Substitutions in a minibinder against a lipoxygenase domain-containing protein

The target was a lipoxygenase domain-containing protein from fabids, possibly a single domain of it.

Target sequence: MSDCDQFSCFRDEEFSRQTLAGLNPYSIELVTEWPLKSKLDPEIYGPPESLITTELVEKEIKGCMTVNEALEGKRIFILDYHDLYMPFVNKVREIEGTTLYGSRTLFFLTEDGTLRPVAIELTRPPVGDKPQWKQAFTPTWAVEAR

Starting binder: SKEEEERFDAFIELVKSAAEVFDEYLRGEEGSSKASLLRRLRERVEKAAKEYPMVSRRFLIAAVHAARQVALARQ

The two are predicted to dock like this:
């Protein structure tokens, strides 16, 4: 929480996407497997389960459809850096005054063809005696917190 | 493996280098602009690509995006 509050996370991610559009690293991809789960070794990186749960997504799309319906309709997309960044998080944090997270951003494709962000998940792997830290943020929470 | 070690080194080195570019931009130093930021970041990616030719460009660009997180945390 101290490294990134929920409101700041959504604004920072949008700024990065707008600013870095000319540097095209990873594509937003269709979600074909649910629930979301890390493929990293849980003995090293902690619990593999995502906090972006069915309940969270269905709340954010407010009765539009169930997650299963959304998956069948190819309406759920993800920008997933979680497994890519997690091996580097602890080493990057050794750089003074820095932070890094394994991160996921989930999107819902609306009927008008817009990808709308639903959730951001941030994860820190275990380090020493500290267990994995993980938190999910949603746009509804960010708007209410304004 | 040798490849994993090089990817690790490339990621860390590029994160450090790109975070400096982001820091300067976020401080609003004279002459900083979005176009200058992108040009400087691309130069750092190209330098890393030459130093680590077996590491994919997509992976190097992902390190630049990680550097954004690093720089924002310092603010």

The binding labels here derive from predicted interfaces, so structures and outcomes alike were computed, not measured.

1. The binder substitutions p.Leu38Met (helix 2) and p.Arg58Lys (helix 3) were predicted to be tolerated, with no clear change. Met38 kept leucine's contacts with target Leu20 and Leu23 and also reached target Thr19 and Gly22. Lys58 rested against target Tyr26, which arginine had only grazed. The added contact brought no evident benefit, and the starting design remained the current lead.

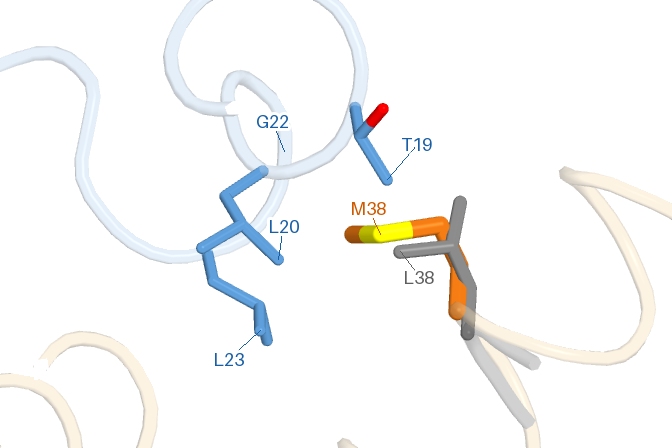
The p.Leu38Met site with target Thr19, Leu20, Gly22 and Leu23; in close-ups, old side chains are gray, new ones orange and target residues blue. Here and below, any dashes link polar atoms that lie close in one sampled model; the discussion ignores those that don't recur across predictions.

2. Together, p.Phe11Gln (helix 1) and p.Ala62Asn (helix 3) were computed to be strongly unfavorable and were dropped. Phe11 had lain against target Tyr85, Phe88, Val92 and Leu100, while Ala62 had touched target Tyr81 and hydrogen-bonded through its backbone to target Tyr85. The mutant could not be placed reliably. Polar amides probably suited this hydrophobic surface poorly, though either could have been responsible.

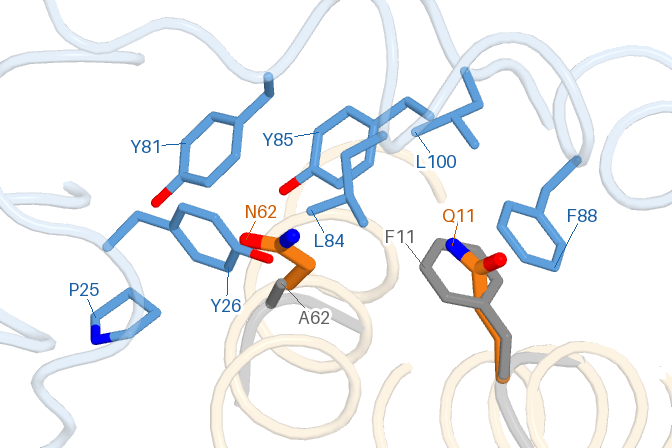
The p.Phe11Gln and p.Ala62Asn mutant laid onto the earlier pose, with target Tyr81, Tyr85, Phe88 and Leu100.

3. The pair p.Lys34Arg (helix 2) and p.Arg68Phe (helix 3) was predicted to be advantageous and became the current lead. Residue 34 shifted from target Thr19 to Phe15. Phe68 gave up arginine's salt bridge to target Glu13 and hydrogen bond to the target Asp12 backbone, instead lying against target Asp12, Phe15 and Ser16. Covering the target's Phe15 ring may have outweighed the lost polar bonds, but neither substitution was tested alone.

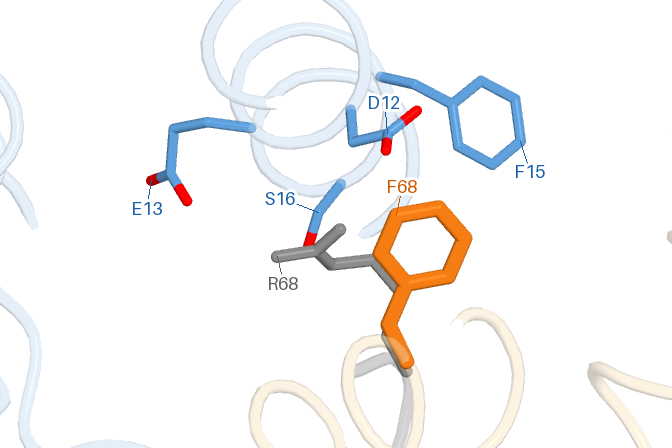
The p.Arg68Phe site with target Asp12, Glu13, Phe15 and Ser16.

4. Combining p.Phe8Glu (helix 1) with p.Arg58Lys was computed to be favorable, and both were carried forward. Glu8 lost phenylalanine's contact with target Pro87 but stayed against target Phe88 and Lys91, forming a salt bridge with the latter. Lys58 surrendered arginine's salt bridge to target Glu29 and only brushed target Asn24. The new charge pair was a plausible source of the gain, although it was not isolated.

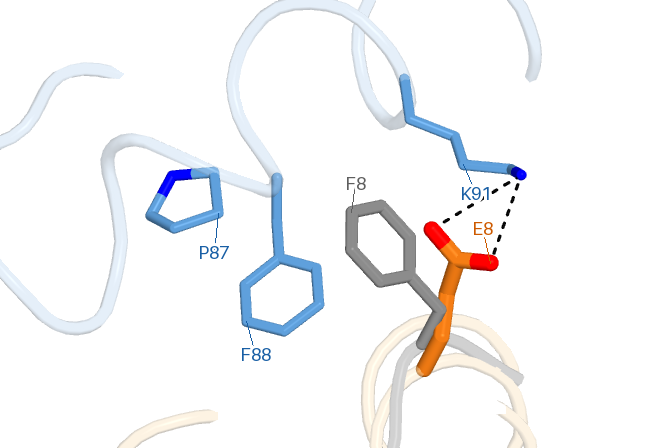
The p.Phe8Glu site with target Pro87, Phe88 and Lys91.

5. On its own, p.Lys58Met was predicted to be damaging, so lysine stayed. Lysine had skimmed target Asn24, and methionine made similarly faint contact with target Asn24 and Tyr26. These contacts did not explain the loss.

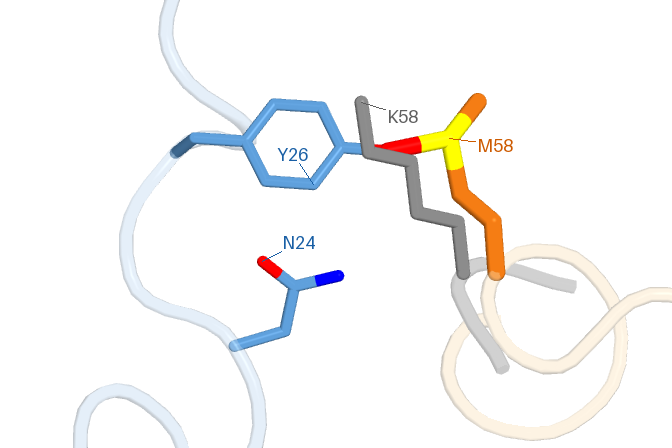
The p.Lys58Met site with target Asn24 and Tyr26.

6. The mutant carrying p.Ile12Asp (helix 1) and p.Leu41Val (helix 2) was predicted to be severely damaging and was set aside. Asp12 of the binder replaced isoleucine's packing against target Lys91 and Val92 with a salt bridge to that lysine, and binder Phe11 lost target Tyr85. Val41 settled against target Leu23, which leucine had scarcely reached. The salt bridge probably could not repay the lost hydrophobic packing, though Val41 may have contributed.

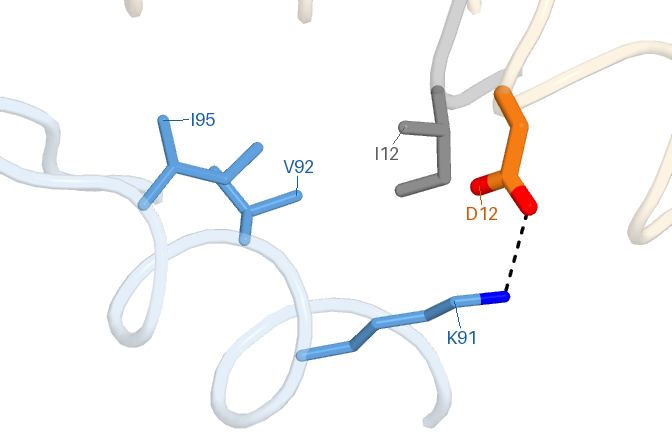
The p.Ile12Asp site with target Lys91, Val92 and Ile95.

7. In helix 1, p.Lys16Arg was computed to be unfavorable and was not kept. Lysine had rested against target Glu96, whereas arginine formed a salt bridge with it. Elsewhere, binder Arg74 lost contact with target Thr98. That loss may have mattered, but the local contacts offered no explanation.

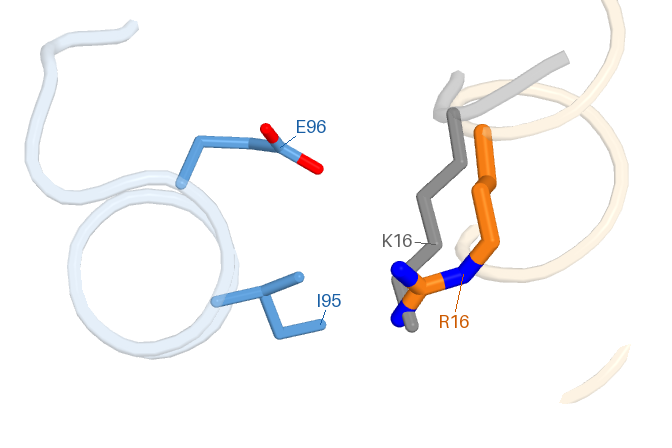
The p.Lys16Arg site with target Ile95 and Glu96.

8. Two helix 3 substitutions, p.Phe59Leu and p.Phe68Trp, were jointly predicted to be damaging, leaving the current lead unchanged. Leu59 preserved contact with target Leu84 and Phe88. Phe68 had lain against target Asp12 and Ser16; Trp68 hydrogen-bonded to the target Asp12 backbone and met target Phe15 and Ser16. Binder Leu37 and Leu38 lost target Phe15 and Gly22, respectively, so the bulkier ring may have disturbed helix 2, although a cost from Leu59 could not be excluded.

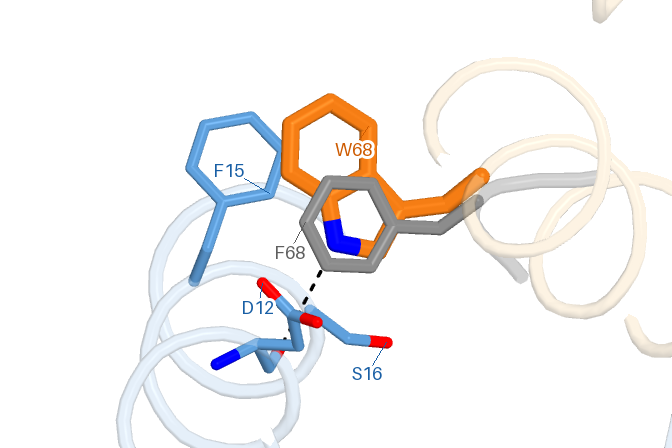
The p.Phe68Trp site with target Asp12, Phe15 and Ser16.

9. The single substitution p.His65Arg, in helix 3, was computed to be favorable and entered the current lead. Arginine retained histidine's packing against target Leu20 and Tyr81, exchanging a hydrogen bond to that tyrosine for a salt bridge with target Glu13. Its length probably let it cover nonpolar surface while carrying its charge to a polar partner.

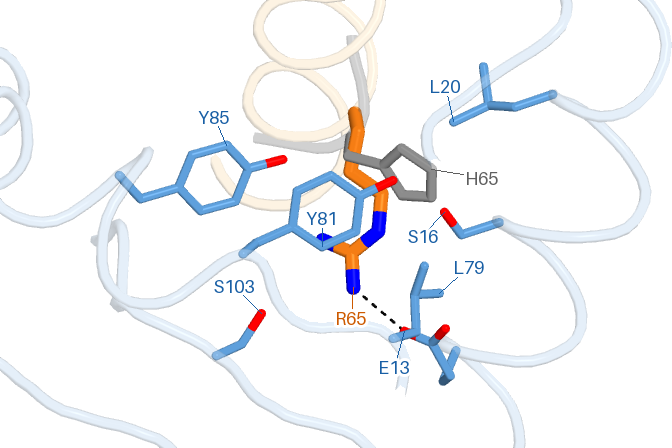
The p.His65Arg site with target Glu13, Leu20, Tyr81, Tyr85 and Ser103.

10. Next, p.Ile12Thr was predicted to be damaging and was discarded. Threonine touched target Ile95 but lost isoleucine's contacts with target Lys91 and Val92. As with aspartate in mutant 6, a smaller, more polar side chain seemed unable to cover this patch.

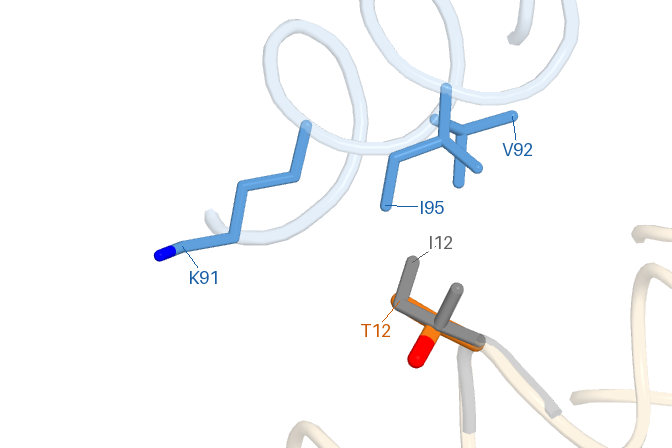
The p.Ile12Thr site with target Lys91, Val92 and Ile95.

11. Introducing p.Phe11Thr with p.Arg65Glu was computed to be highly unfavorable, and neither was retained. No dependable binding arrangement emerged. Threonine removed the ring that had sat among target Tyr85, Phe88, Val92 and Leu100, and glutamate reversed the charge that had paired with target Glu13. Lost packing, charge repulsion or both could have been the cause.

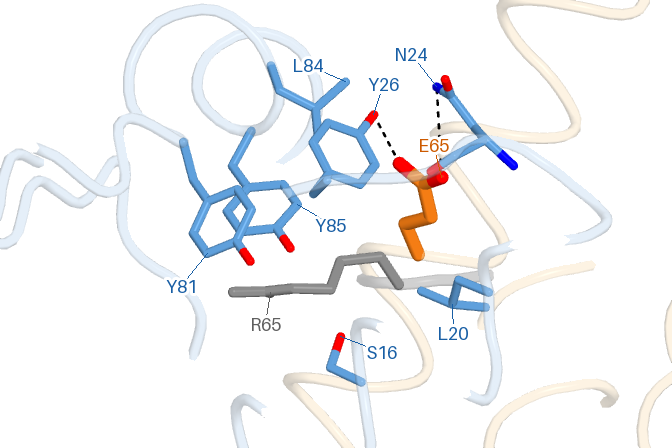
The p.Arg65Glu site with target Ser16, Leu20, Tyr81 and Tyr85.

12. In helix 3, p.Ile61Val was predicted to be advantageous and was adopted. Valine maintained isoleucine's contacts with target Leu23 and Pro25 and added target Leu20. Removing a methyl group may have let the helix sit more snugly against this target loop.

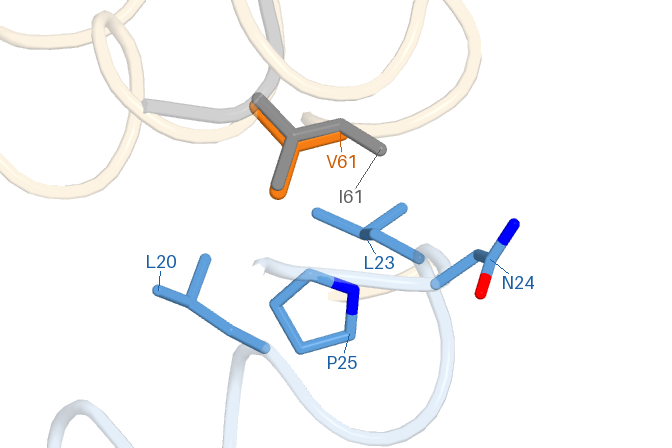
The p.Ile61Val site with target Leu20, Leu23, Asn24 and Pro25.

13. The helix 3 pair p.Arg65Met and p.Val70Tyr was computed to be strongly unfavorable and went no further. Met65 kept target Leu20 and Tyr81 and added Thr19, but lacked arginine's salt bridge to target Glu13 and hydrogen bonds to target Tyr85 and Ser103. Tyr70 extended valine's contact with target Thr98 to Ile95, while binder Ala66 lost target Leu100. Both the missing polar bonds and the added bulk were plausible causes.

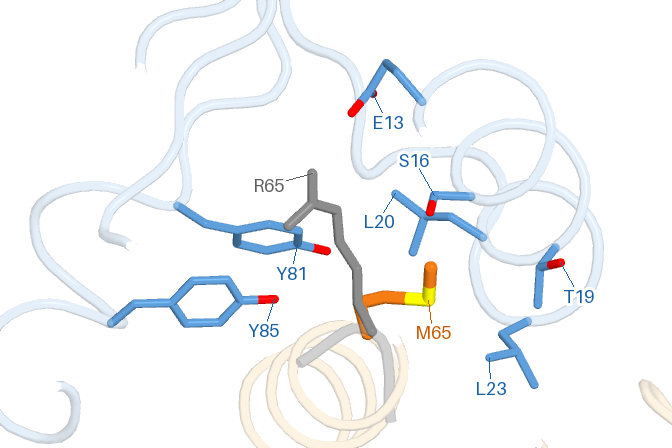
The p.Arg65Met site with target Glu13, Thr19, Leu20, Tyr81 and Tyr85.

14. Also in helix 3, p.Ala66Ile with p.Val70Ala was predicted to be very damaging, and the current lead stood. Ala66 had fitted against target Tyr85 and Leu100, with a backbone hydrogen bond to the tyrosine, and Val70 had touched target Thr98. The mutant's placement was uncertain. Branched isoleucine may have crowded a tight site, though shortening residue 70 could also have hurt.

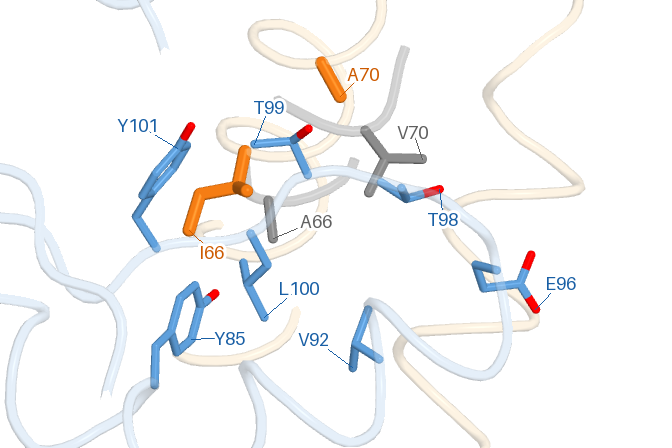
The p.Ala66Ile and p.Val70Ala sites with target Tyr85, Thr98 and Leu100.

15. Alone, p.Phe59Ala was computed to be highly unfavorable, so phenylalanine was retained. Its ring had covered target Leu84 and Phe88, whereas alanine made no consistent target contact. Binder Phe11 also lost target Leu100. New hydrogen bonds from binder Arg34 to the backbone of target Gln18 and Thr19 did not compensate, suggesting that hydrophobic bulk at position 59 anchored the interface.

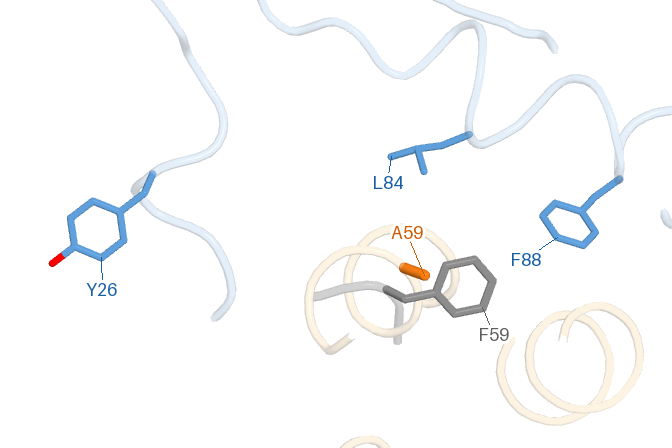
The p.Phe59Ala site with target Tyr26, Leu84 and Phe88.

16. Pairing p.Phe59Leu with p.Ala62Leu was predicted to be tolerated, but was too similar in outcome to displace the current lead. Leu59 held target Phe88 and lost Leu84. Leu62 kept alanine's contacts with target Tyr26, Tyr81 and Leu84 and its backbone hydrogen bond to target Tyr85, and now also packed against that tyrosine. Growth at position 62 may have offset the shrinkage at 59.

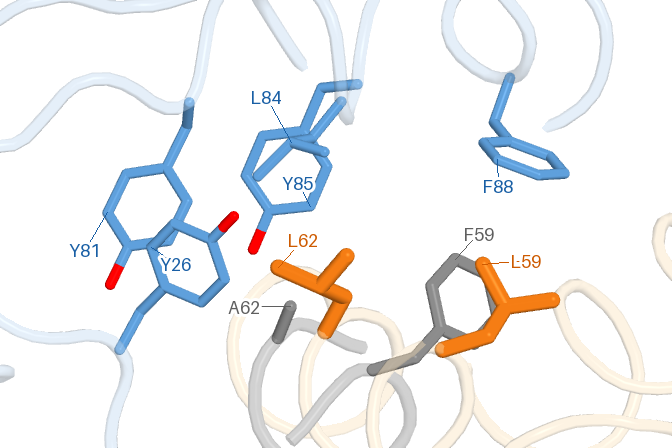
The p.Phe59Leu and p.Ala62Leu sites with target Tyr26, Tyr81, Leu84, Tyr85 and Phe88.

17. The combination of p.Arg7Leu (helix 1) and p.Leu38Ile was computed to be favorable and became the current lead. Arg7 had grazed target Leu84 and Phe88, and Leu7 only brushed the latter. Ile38 traded leucine's packing against target Gly22 and Leu23 for faint contact with target Thr19 and Leu23. The contacts did not account for the gain.

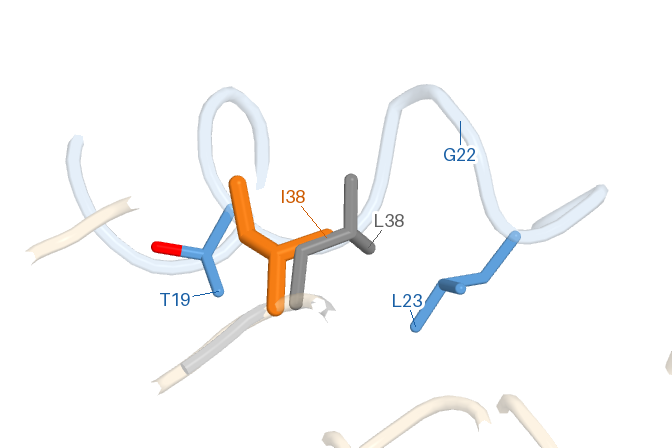
The p.Leu38Ile site with target Thr19, Gly22 and Leu23.

18. Together, p.Arg34Asn and p.Phe59Arg were predicted to be severely damaging and were not kept. Asn34 hydrogen-bonded to the target Thr19 backbone but abandoned target Phe15, as did binder Tyr25 and Leu37. Arg59 lost target Phe88 and hardly reached Leu84. Losing the hydrophobic anchor probably mattered, as in mutant 15, though uncovering target Phe15 may have added to the cost.

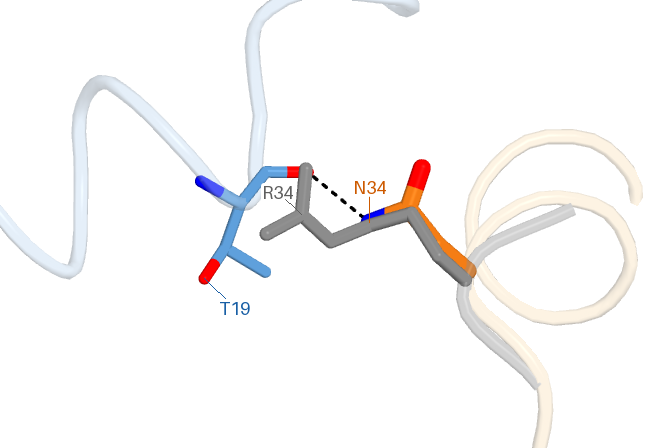
The p.Arg34Asn site with target Thr19, with the old binder laid onto the new pose.

The best design overall was mutant 17, which carried p.Arg7Leu, p.Phe8Glu, p.Lys34Arg, p.Leu38Ile, p.Arg58Lys, p.Ile61Val, p.His65Arg and p.Arg68Phe. It was predicted to bind far better than the starting design, with a confidently modelled interface.

Final binder: SKEEEELEDAFIELVKSAAEVFDEYLRGEEGSSRASLIRRLRERVEKAAKEYPMVSRKFLVAAVRAAFQVALARQ

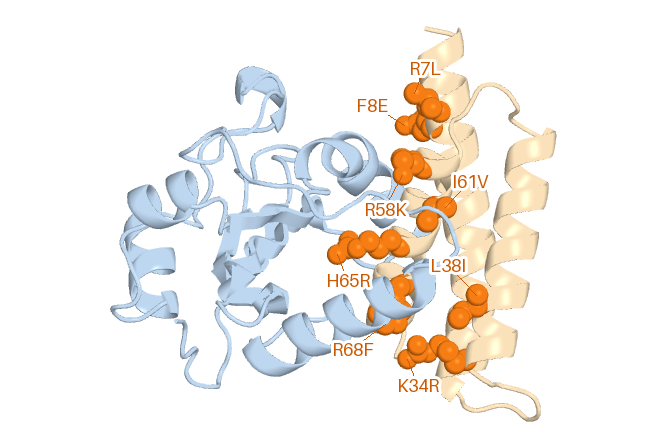
The whole final complex, with the target pale blue, the binder pale orange and side chains that differ from the start as orange spheres.

The predictions favored hydrophobic coverage of the target surface spanning Leu84, Tyr85, Phe88, Val92 and Leu100, supplied by binder Phe11, Ile12 and Phe59. Single substitutions supported isoleucine at 12 and a large nonpolar residue at 59; the evidence for Phe11 came only from pairs. Binder position 62 accepted alanine or, alongside Leu59, leucine, while Ala66 and Val70 seemed best left unchanged.

Around target Leu20, the predictions preferred compact valine at binder position 61 and arginine at 65, able both to pack and to bond with target Glu13, Tyr85 or Ser103. Lysine outperformed methionine at binder position 58. Binder Arg34 and Phe68 near target Phe15, and Glu8 beside target Lys91, were favored as members of pairs.

The computed outcomes argued against polar residues at binder positions 11 and 12, alanine or arginine at 59, and loss of the positive charge at 65. They also cautioned against trusting a new salt bridge or hydrogen bond for its own sake, especially where it came at the expense of hydrophobic packing.